# Minibinder design against a Caudoviricetes coil containing protein

The target was Coil containing protein from unclassified Caudoviricetes, possibly a single domain of it.

Target sequence: MARNYKPSIALPALCHDDDKQWIESVLMPLSEPHREKARHAYSDIFYKERESEKVEHKKLNKARHEANVRLRVFQSKCLESYVSKTIKERRMQQKESEFNW

Starting minibinder sequence: HSLSKEEEEEYENLKEAMSVILDIILKNFEQNGKLDTELLEEFASQFKEEAKKASRKEKEELLKEMREEYPGYDPELVDRIVKSILNQ

In silico complex, binder last:
Amino acid sequence: MARNYKPSIALPALCHDDDKQWIESVLMPLSEPHREKARHAYSDIFYKERESEKVEHKKLNKARHEANVRLRVFQSKCLESYVSKTIKERRMQQKESEFNW
Amino acid sequence: HSLSKEEEEEYENLKEAMSVILDIILKNFEQNGKLDTELLEEFASQFKEEAKKASRKEKEELLKEMREEYPGYDPELVDRIVKSILNQ
Repeated sequence: MARNYKPSIALPALCHDDDKQWIESVLMPLSEPHREKARHAYSDIFYKERESEKVEHKKLNKARHEANVRLRVFQSKCLESYVSKTIKERRMQQKESEFNW
Repeated sequence: HSLSKEEEEEYENLKEAMSVILDIILKNFEQNGKLDTELLEEFASQFKEEAKKASRKEKEELLKEMREEYPGYDPELVDRIVKSILNQ
């Protein structure tokens, strides 16, 4: 399984191998600037949460959990912003087309 | 018995939002080969207040319209997405 996995987009520098397919799926719908921001934030969170966990055998799962949760939240906020902007732009166009100058 | 102008605008807002969300979800489905149910649940949570404003009849009409707007997809898939976003 791991030998045949080849991501189609760049992934975070620090992440668990078992999460890479899921991480790719979460990054895929984002623009490349958002993917870049998410990759850096993910690695930073992974590192910080791993270091903050004092129990050695819990470090990896702590880092994975916190980074993965925040990645999903980031994706959702990016997509929510896109939905809001798209709706607002369409409403603006509708108002302009209704005015008779 | 006709809908007020405000009710018509609320329905069109609901339809517009659903269309944008469906575009995102379906593109993600094509890219990943499976439905991302976590993303779907997040949109359902974000859309909850707009969904509450819709009557049962408006929700049923929206389901029908979304099937018609996305004829290249399995209608059961489109139904599943729309029902999830509407918290049905």

All structures and mutation effects described here were predicted by computation, and none was measured experimentally.

## Trial 1: L39W

The binder mutation L39W was predicted to be harmful. L39, in helix 2, had only grazed the target's R72, Q75 and L79, and with tryptophan there the complex could not be modelled with confidence. A large, rigid indole may not have fitted the space beside these residues. The starting design remained the parent sequence, the best so far and the basis for the next trial.

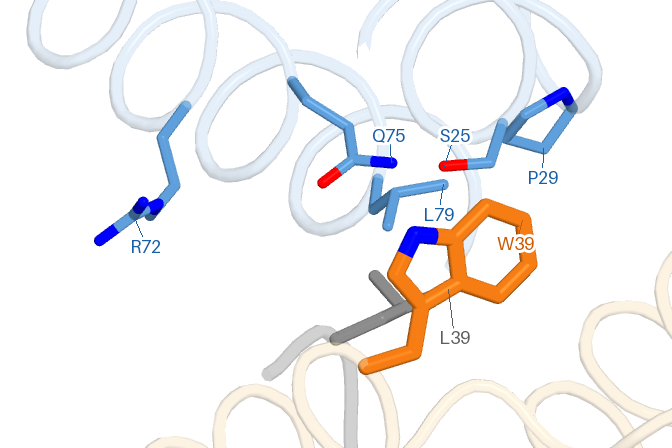
L39W near the target's S25, P29, R72, Q75 and L79, with the old side chain in gray, the new one in orange and target residues in blue. Dashes in these pictures mark polar contacts in a single prediction; only those that persist from model to model count as bonds in the text.

## Trial 2: N32H

N32H was expected to reduce affinity and was not kept. The binder's N32, in helix 1, had rested against the target's S25, whereas the histidine variant had no reliable binding pose. An imidazole ring is bulkier than an amide and may have suited the site less well, though there were no dependable new contacts to confirm this.

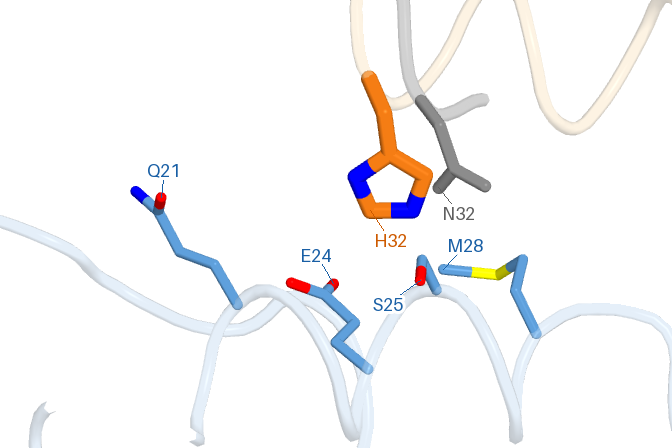
N32H with the target's Q21, E24, S25 and M28.

## Trial 3: E38D

Shortening the binder's E38 to aspartate was predicted to be harmful. The glutamate, in helix 2, had formed a salt bridge with the target's R72, and after the mutation the binder's placement was uncertain. Aspartate keeps the negative charge but is one methylene shorter, so reach probably mattered as well as charge. The parent sequence kept E38.

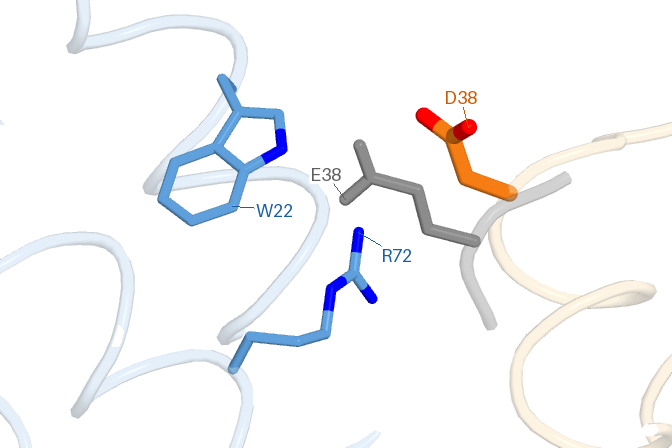
E38D with the target's W22 and R72.

## Trial 4: N13D

For N13D, the expected effect was reduced affinity, and the mutation was dropped. The binder's N13, in helix 1, had hydrogen-bonded to the target's R91. Aspartate could in principle turn that bond into a salt bridge, yet no trustworthy complex emerged. One possible reason is that it added another negative charge to an already glutamate-rich stretch of the binder.

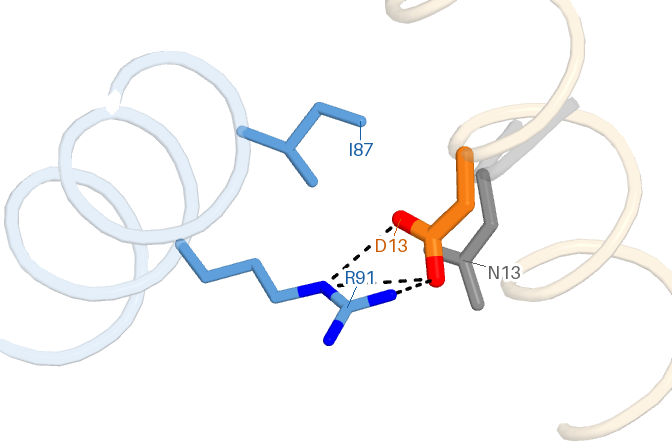
N13D with the target's I87 and R91.

## Trial 5: N32D

N32D was predicted to be harmful, leaving the parent sequence unchanged. As with histidine, replacing the binder asparagine that lay against the target's S25 left the pose in doubt. Aspartate is almost the same size as asparagine, so bulk alone could not account for both results. The neutral amide may have been preferred in this parent sequence, but the contacts did not show why.

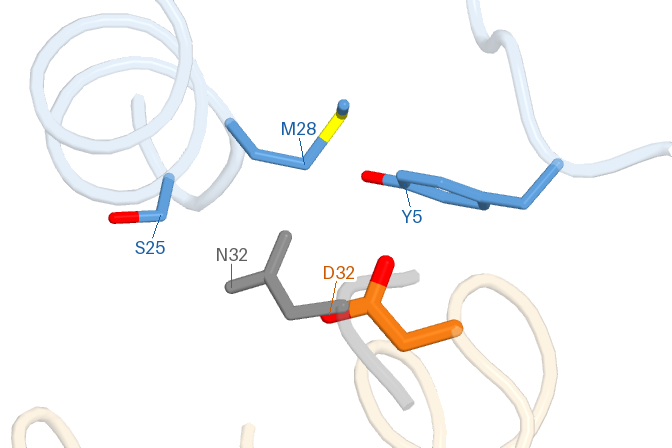
N32D with the target's Y5, S25 and M28.

## Trial 6: F43L

Replacing the binder's F43 with leucine was expected to reduce affinity. From helix 2, the phenyl ring had covered the target's L79 and V83, while the leucine variant could not be placed convincingly on the target. Leucine is also hydrophobic, but it is smaller and lacks a flat face, so it probably covered this nonpolar patch less well. F43 was retained.

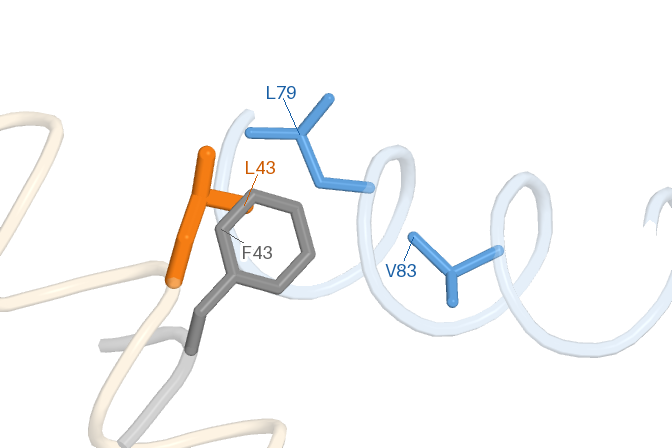
F43L with the target's L79 and V83.

## Trial 7: A17I

A17I was predicted to be helpful. The binder's A17, in helix 1, had only just reached the target's I87, whereas isoleucine made full contact with it. Elsewhere, the binder's F47 came to rest against the target's V83. The larger hydrocarbon side chain probably filled a gap and helped both helices settle onto the target's nonpolar surface. The A17I design became the parent sequence.

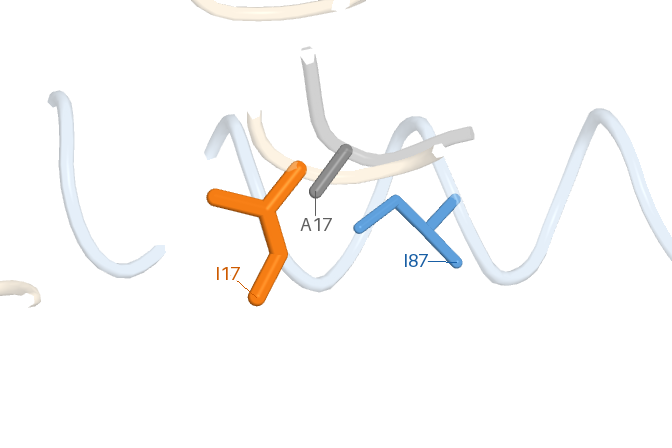
A17I with the target's I87.

## Trial 8: D36E

D36E was predicted to be harmless, with no clear gain, and was not carried forward. The binder's D36, in a loop, had formed a salt bridge with the target's R72, but the longer glutamate gave this up and merely brushed the target's S25.

The binder's L39 and E42 gained packing against the target's P29 and S76, respectively. In exchange, the binder lost the contact of N32 with the target's S25, a hydrogen bond from Q46 to the target's S76, and the contact of F47 with the target's V83. These changes may have roughly cancelled, and the loop's salt bridge appeared dispensable.

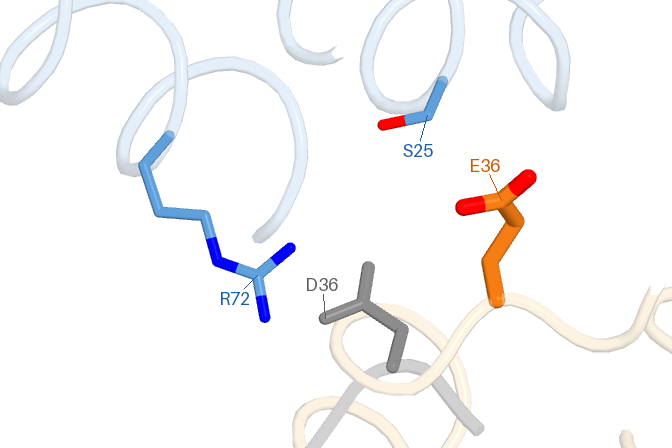
D36E with the target's S25 and R72.

## Trial 9: E42W

Affinity was expected to stay about the same with E42W. The binder's E42, in helix 2, had hydrogen-bonded to the target's S76, and tryptophan instead lay across the target's S76 and E80. The binder's F43 lost contact with the target's L79, and its Q46 lost hydrogen bonds to the side chain and backbone of the target's S76. The surface buried by the indole may have just offset this disturbance to its neighbours. The parent sequence was unchanged.

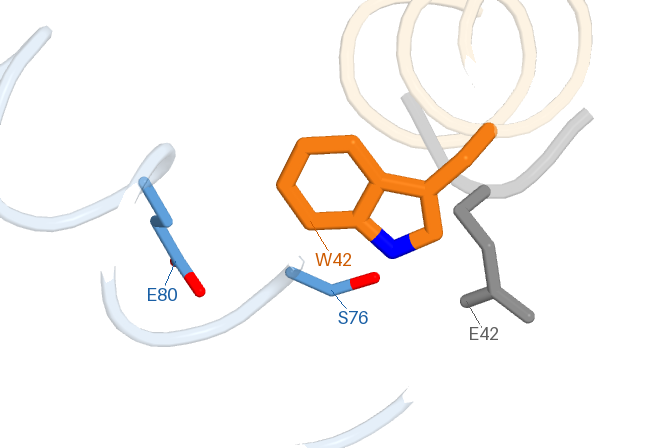
E42W with the target's S76 and E80.

## Trial 10: I17L

I17L was predicted to be harmful and was set aside. Leucine still touched the target's I87, as isoleucine had, but the binder's E16 no longer did. In helix 2, the binder's E42 lost its hydrogen bond to the target's S76, and Q46 lost its bond to that serine's backbone. Leucine and isoleucine are the same size and branch at different carbons, which suggested that shape at position 17 influenced how the whole binder sat.

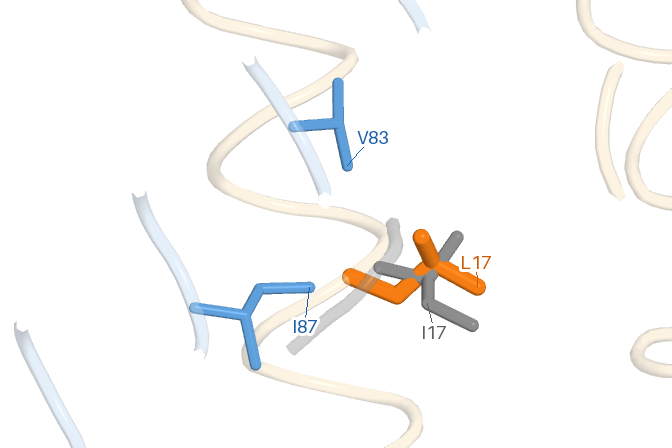
I17L with the target's V83 and I87.

## Trial 11: I17V

Valine in place of the binder's I17 was expected to reduce affinity. It too maintained contact with the target's I87, but the binder lost D23's salt bridge to the target's R90, a hydrogen bond from Q46 to the target's S76, and F47's contact with the target's V83. Valine shares isoleucine's beta branch but is one carbon smaller. Taken with alanine and leucine, this suggested that the site needed both the size and the branching of isoleucine, which stayed in the parent sequence.

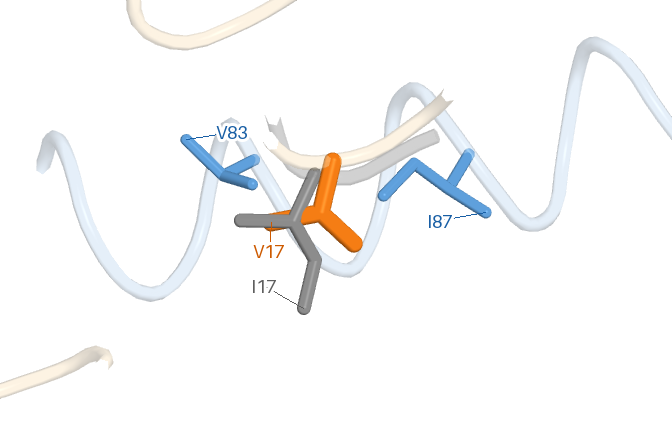
I17V with the target's V83 and I87.

## Trial 12: E42T

E42T was expected to enhance affinity greatly. The glutamate's hydrogen bond to the target's S76 gave way to close packing of threonine against the same serine. The binder also lost N32's contact with the target's S25 and D36's salt bridge with the target's R72, so the contacts alone did not explain the size of the gain.

Threonine is compact and uncharged, and may have fitted against the target helix more easily than a long acidic side chain. Tryptophan had also removed the charge without a clear benefit, so small size plausibly contributed. The A17I/E42T design became the parent sequence.

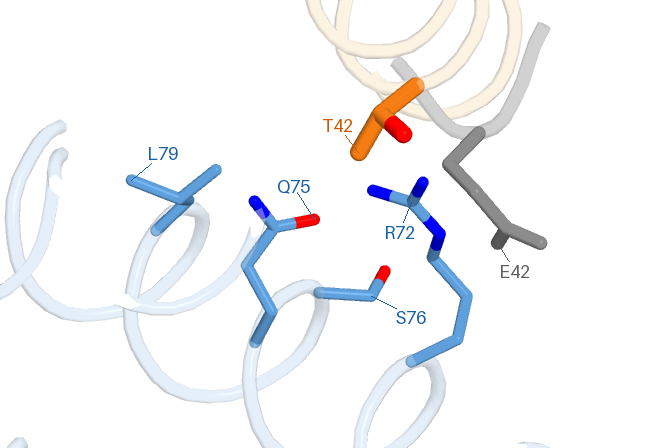
E42T with the target's R72, Q75, S76 and L79.

## Trial 13: Q46H

Q46H was predicted to be very harmful. The binder's Q46, in helix 2, had hydrogen-bonded to both the side chain and the backbone of the target's S76 while lying against the target's E80. Histidine preserved only the contact with E80. Glutamine's flexible amide can donate and accept hydrogen bonds at once, and the more rigid ring probably could not reproduce that geometry. Q46 was kept.

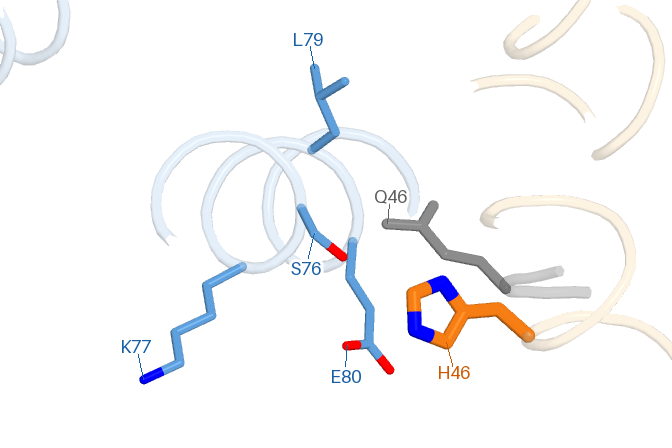
Q46H with the target's S76, K77, L79 and E80.

## Trial 14: E16A

A large reduction in affinity was expected from E16A, which was not adopted. The binder's E16, in helix 1, had lain along the target's I87 and R91 and formed a salt bridge with that arginine. With alanine, the binder took a different pose in which position 16 touched the target's R90. The glutamate probably held helix 1 in register through both its aliphatic stem and its charged tip, neither of which a methyl group could replace.

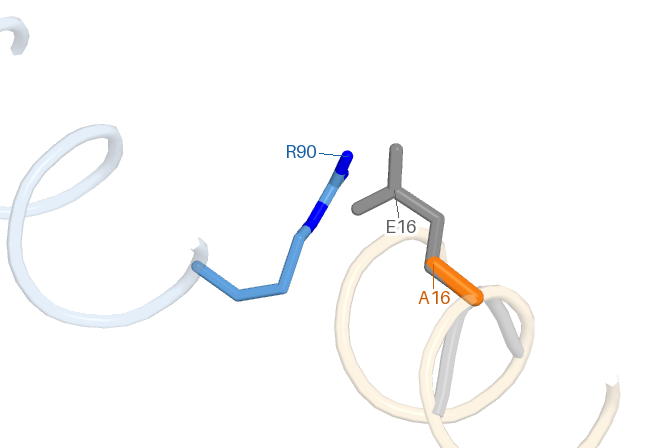
E16A with the target's R90, with the old binder superimposed on the new pose.

## Trial 15: E16W

E16W was predicted to be strongly harmful. The pose shifted, and tryptophan lay against the target's T86 and R90, giving up the glutamate's contacts with the target's I87 and R91. The binder's N13 switched its hydrogen bond from the target's R91 to R90, and the binder's V20 pulled away from the target's V83 and T86.

A new salt bridge joined the binder's E10 to the target's R91, but the binder's E9 came close to the like-charged E98 of the target. Since both a small and a large uncharged residue moved the binder, glutamate's pairing with R91 was probably the main thing missing. The parent sequence kept E16.

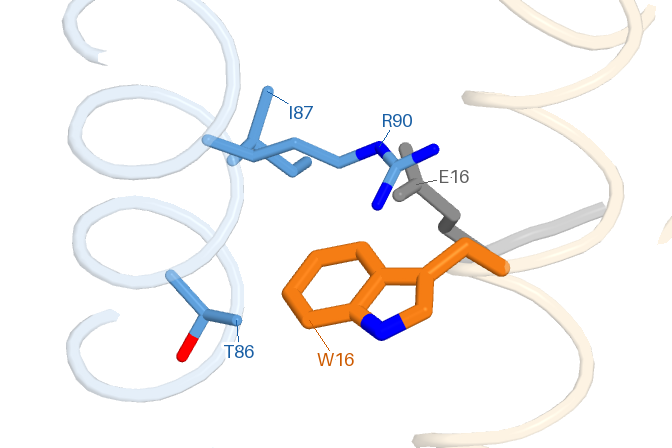
E16W with the target's T86, I87 and R90, with the old binder superimposed on the new pose.

## Trial 16: E38R

Reversing the charge with E38R was expected to reduce affinity sharply. In the parent sequence, the binder's E38 had a hydrogen bond to the target's W22 as well as its salt bridge to the target's R72. Arginine still touched W22 but lost both polar interactions and put a positive charge near R72, where repulsion was likely. Together with E38D, this pointed to a need for an acid with glutamate's reach, and E38 was retained.

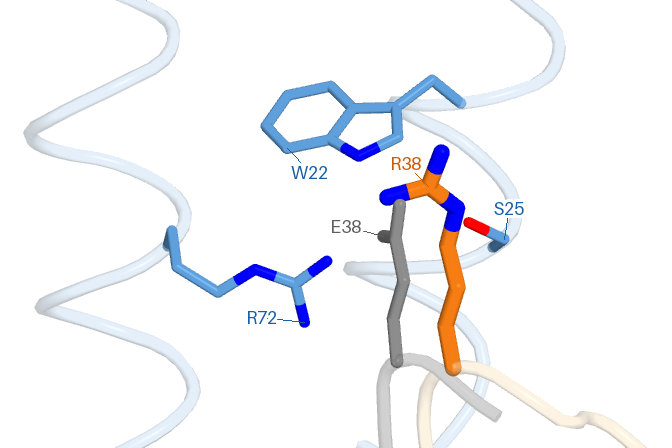
E38R with the target's W22, S25 and R72.

## Trial 17: V20K

V20K was predicted to be highly harmful and was discarded. The binder's V20, in helix 1, had nestled among the target's Y82, V83 and T86, and the lysine variant yielded no credible pose. Placing a long, charged side chain in this largely nonpolar site would probably disrupt the packing and carry a high cost for stripping water from the amine.

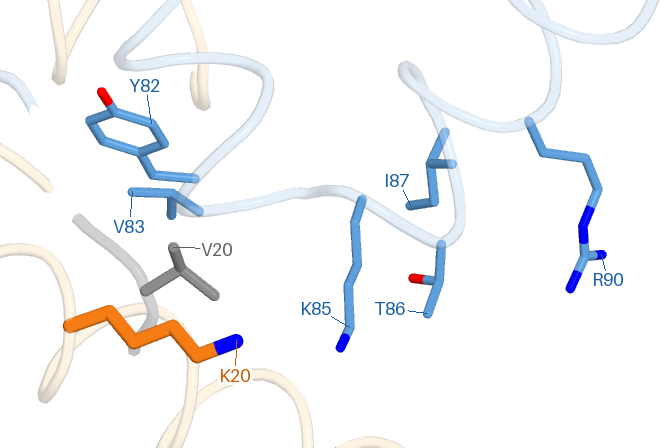
V20K with the target's Y82, V83, K85, T86, I87 and R90.

## Trial 18: F47Y

F47Y was predicted to be helpful. At this helix 2 position, tyrosine lay against the target's V83 just as phenylalanine had. The added hydroxyl made no identified hydrogen bond to the target, so the contacts left the gain unexplained. It may have given the ring a polar edge better suited to solvent while preserving the hydrophobic contact. The mutation was kept.

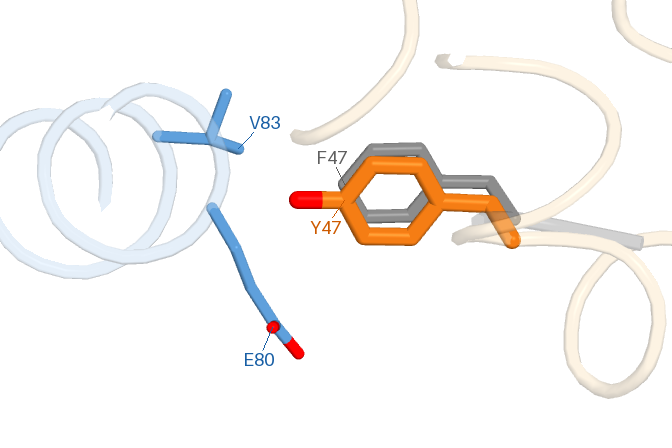
F47Y with the target's E80 and V83.

## Final design

The best design overall was A17I/E42T/F47Y. It was expected to have much higher affinity than the starting design, and its interface was modelled with confidence.

Final sequence: HSLSKEEEEEYENLKEIMSVILDIILKNFEQNGKLDTELLETFASQYKEEAKKASRKEKEELLKEMREEYPGYDPELVDRIVKSILNQ

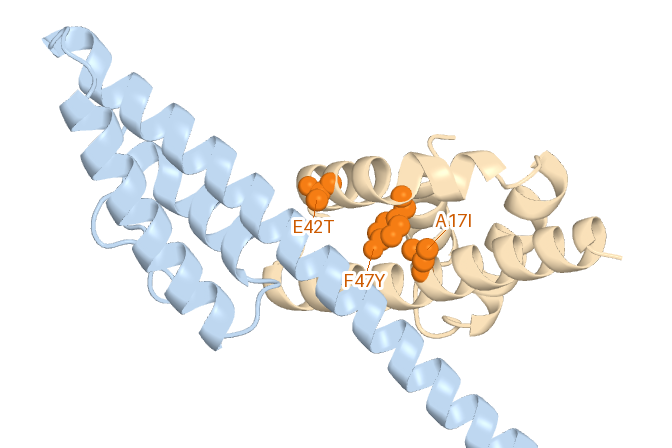
The whole final complex, with the target in pale blue, the binder in pale orange and the side chains that differ from the start as orange spheres.

## What the predictions favored for this target

The predictions favored two binder helices covering the target's nonpolar strip of L79, Y82, V83 and I87. On binder helix 1, this meant isoleucine at 17 against I87 and valine at 20 among Y82, V83 and T86, with I24 also touching Y82. On helix 2, it meant aromatic rings: phenylalanine at 43 against L79 and tyrosine at 47 against V83.

Polar contacts flanked this strip. The target's R91 was best met by the binder's E16 and a neutral N13, and the target's R72 and W22 by a full-length glutamate at 38. Around the target's S76, the preferred pair was a compact threonine at 42 and a hydrogen-bonding glutamine at 46. The binder's S19 and D23 also engaged the target's R90, although neither was mutated.

The predictions argued against a charge at binder position 20, a positive residue facing the target's R72, tryptophan at 39 and loss of the acid at 16. Histidine and aspartate at 32 were disfavored in the starting design, although N32's contact was later lost in a better one. Even conservative mutations such as I17L, I17V, E38D and F43L were predicted to be harmful, suggesting that this target called for the right length and shape of side chain as well as the right chemistry.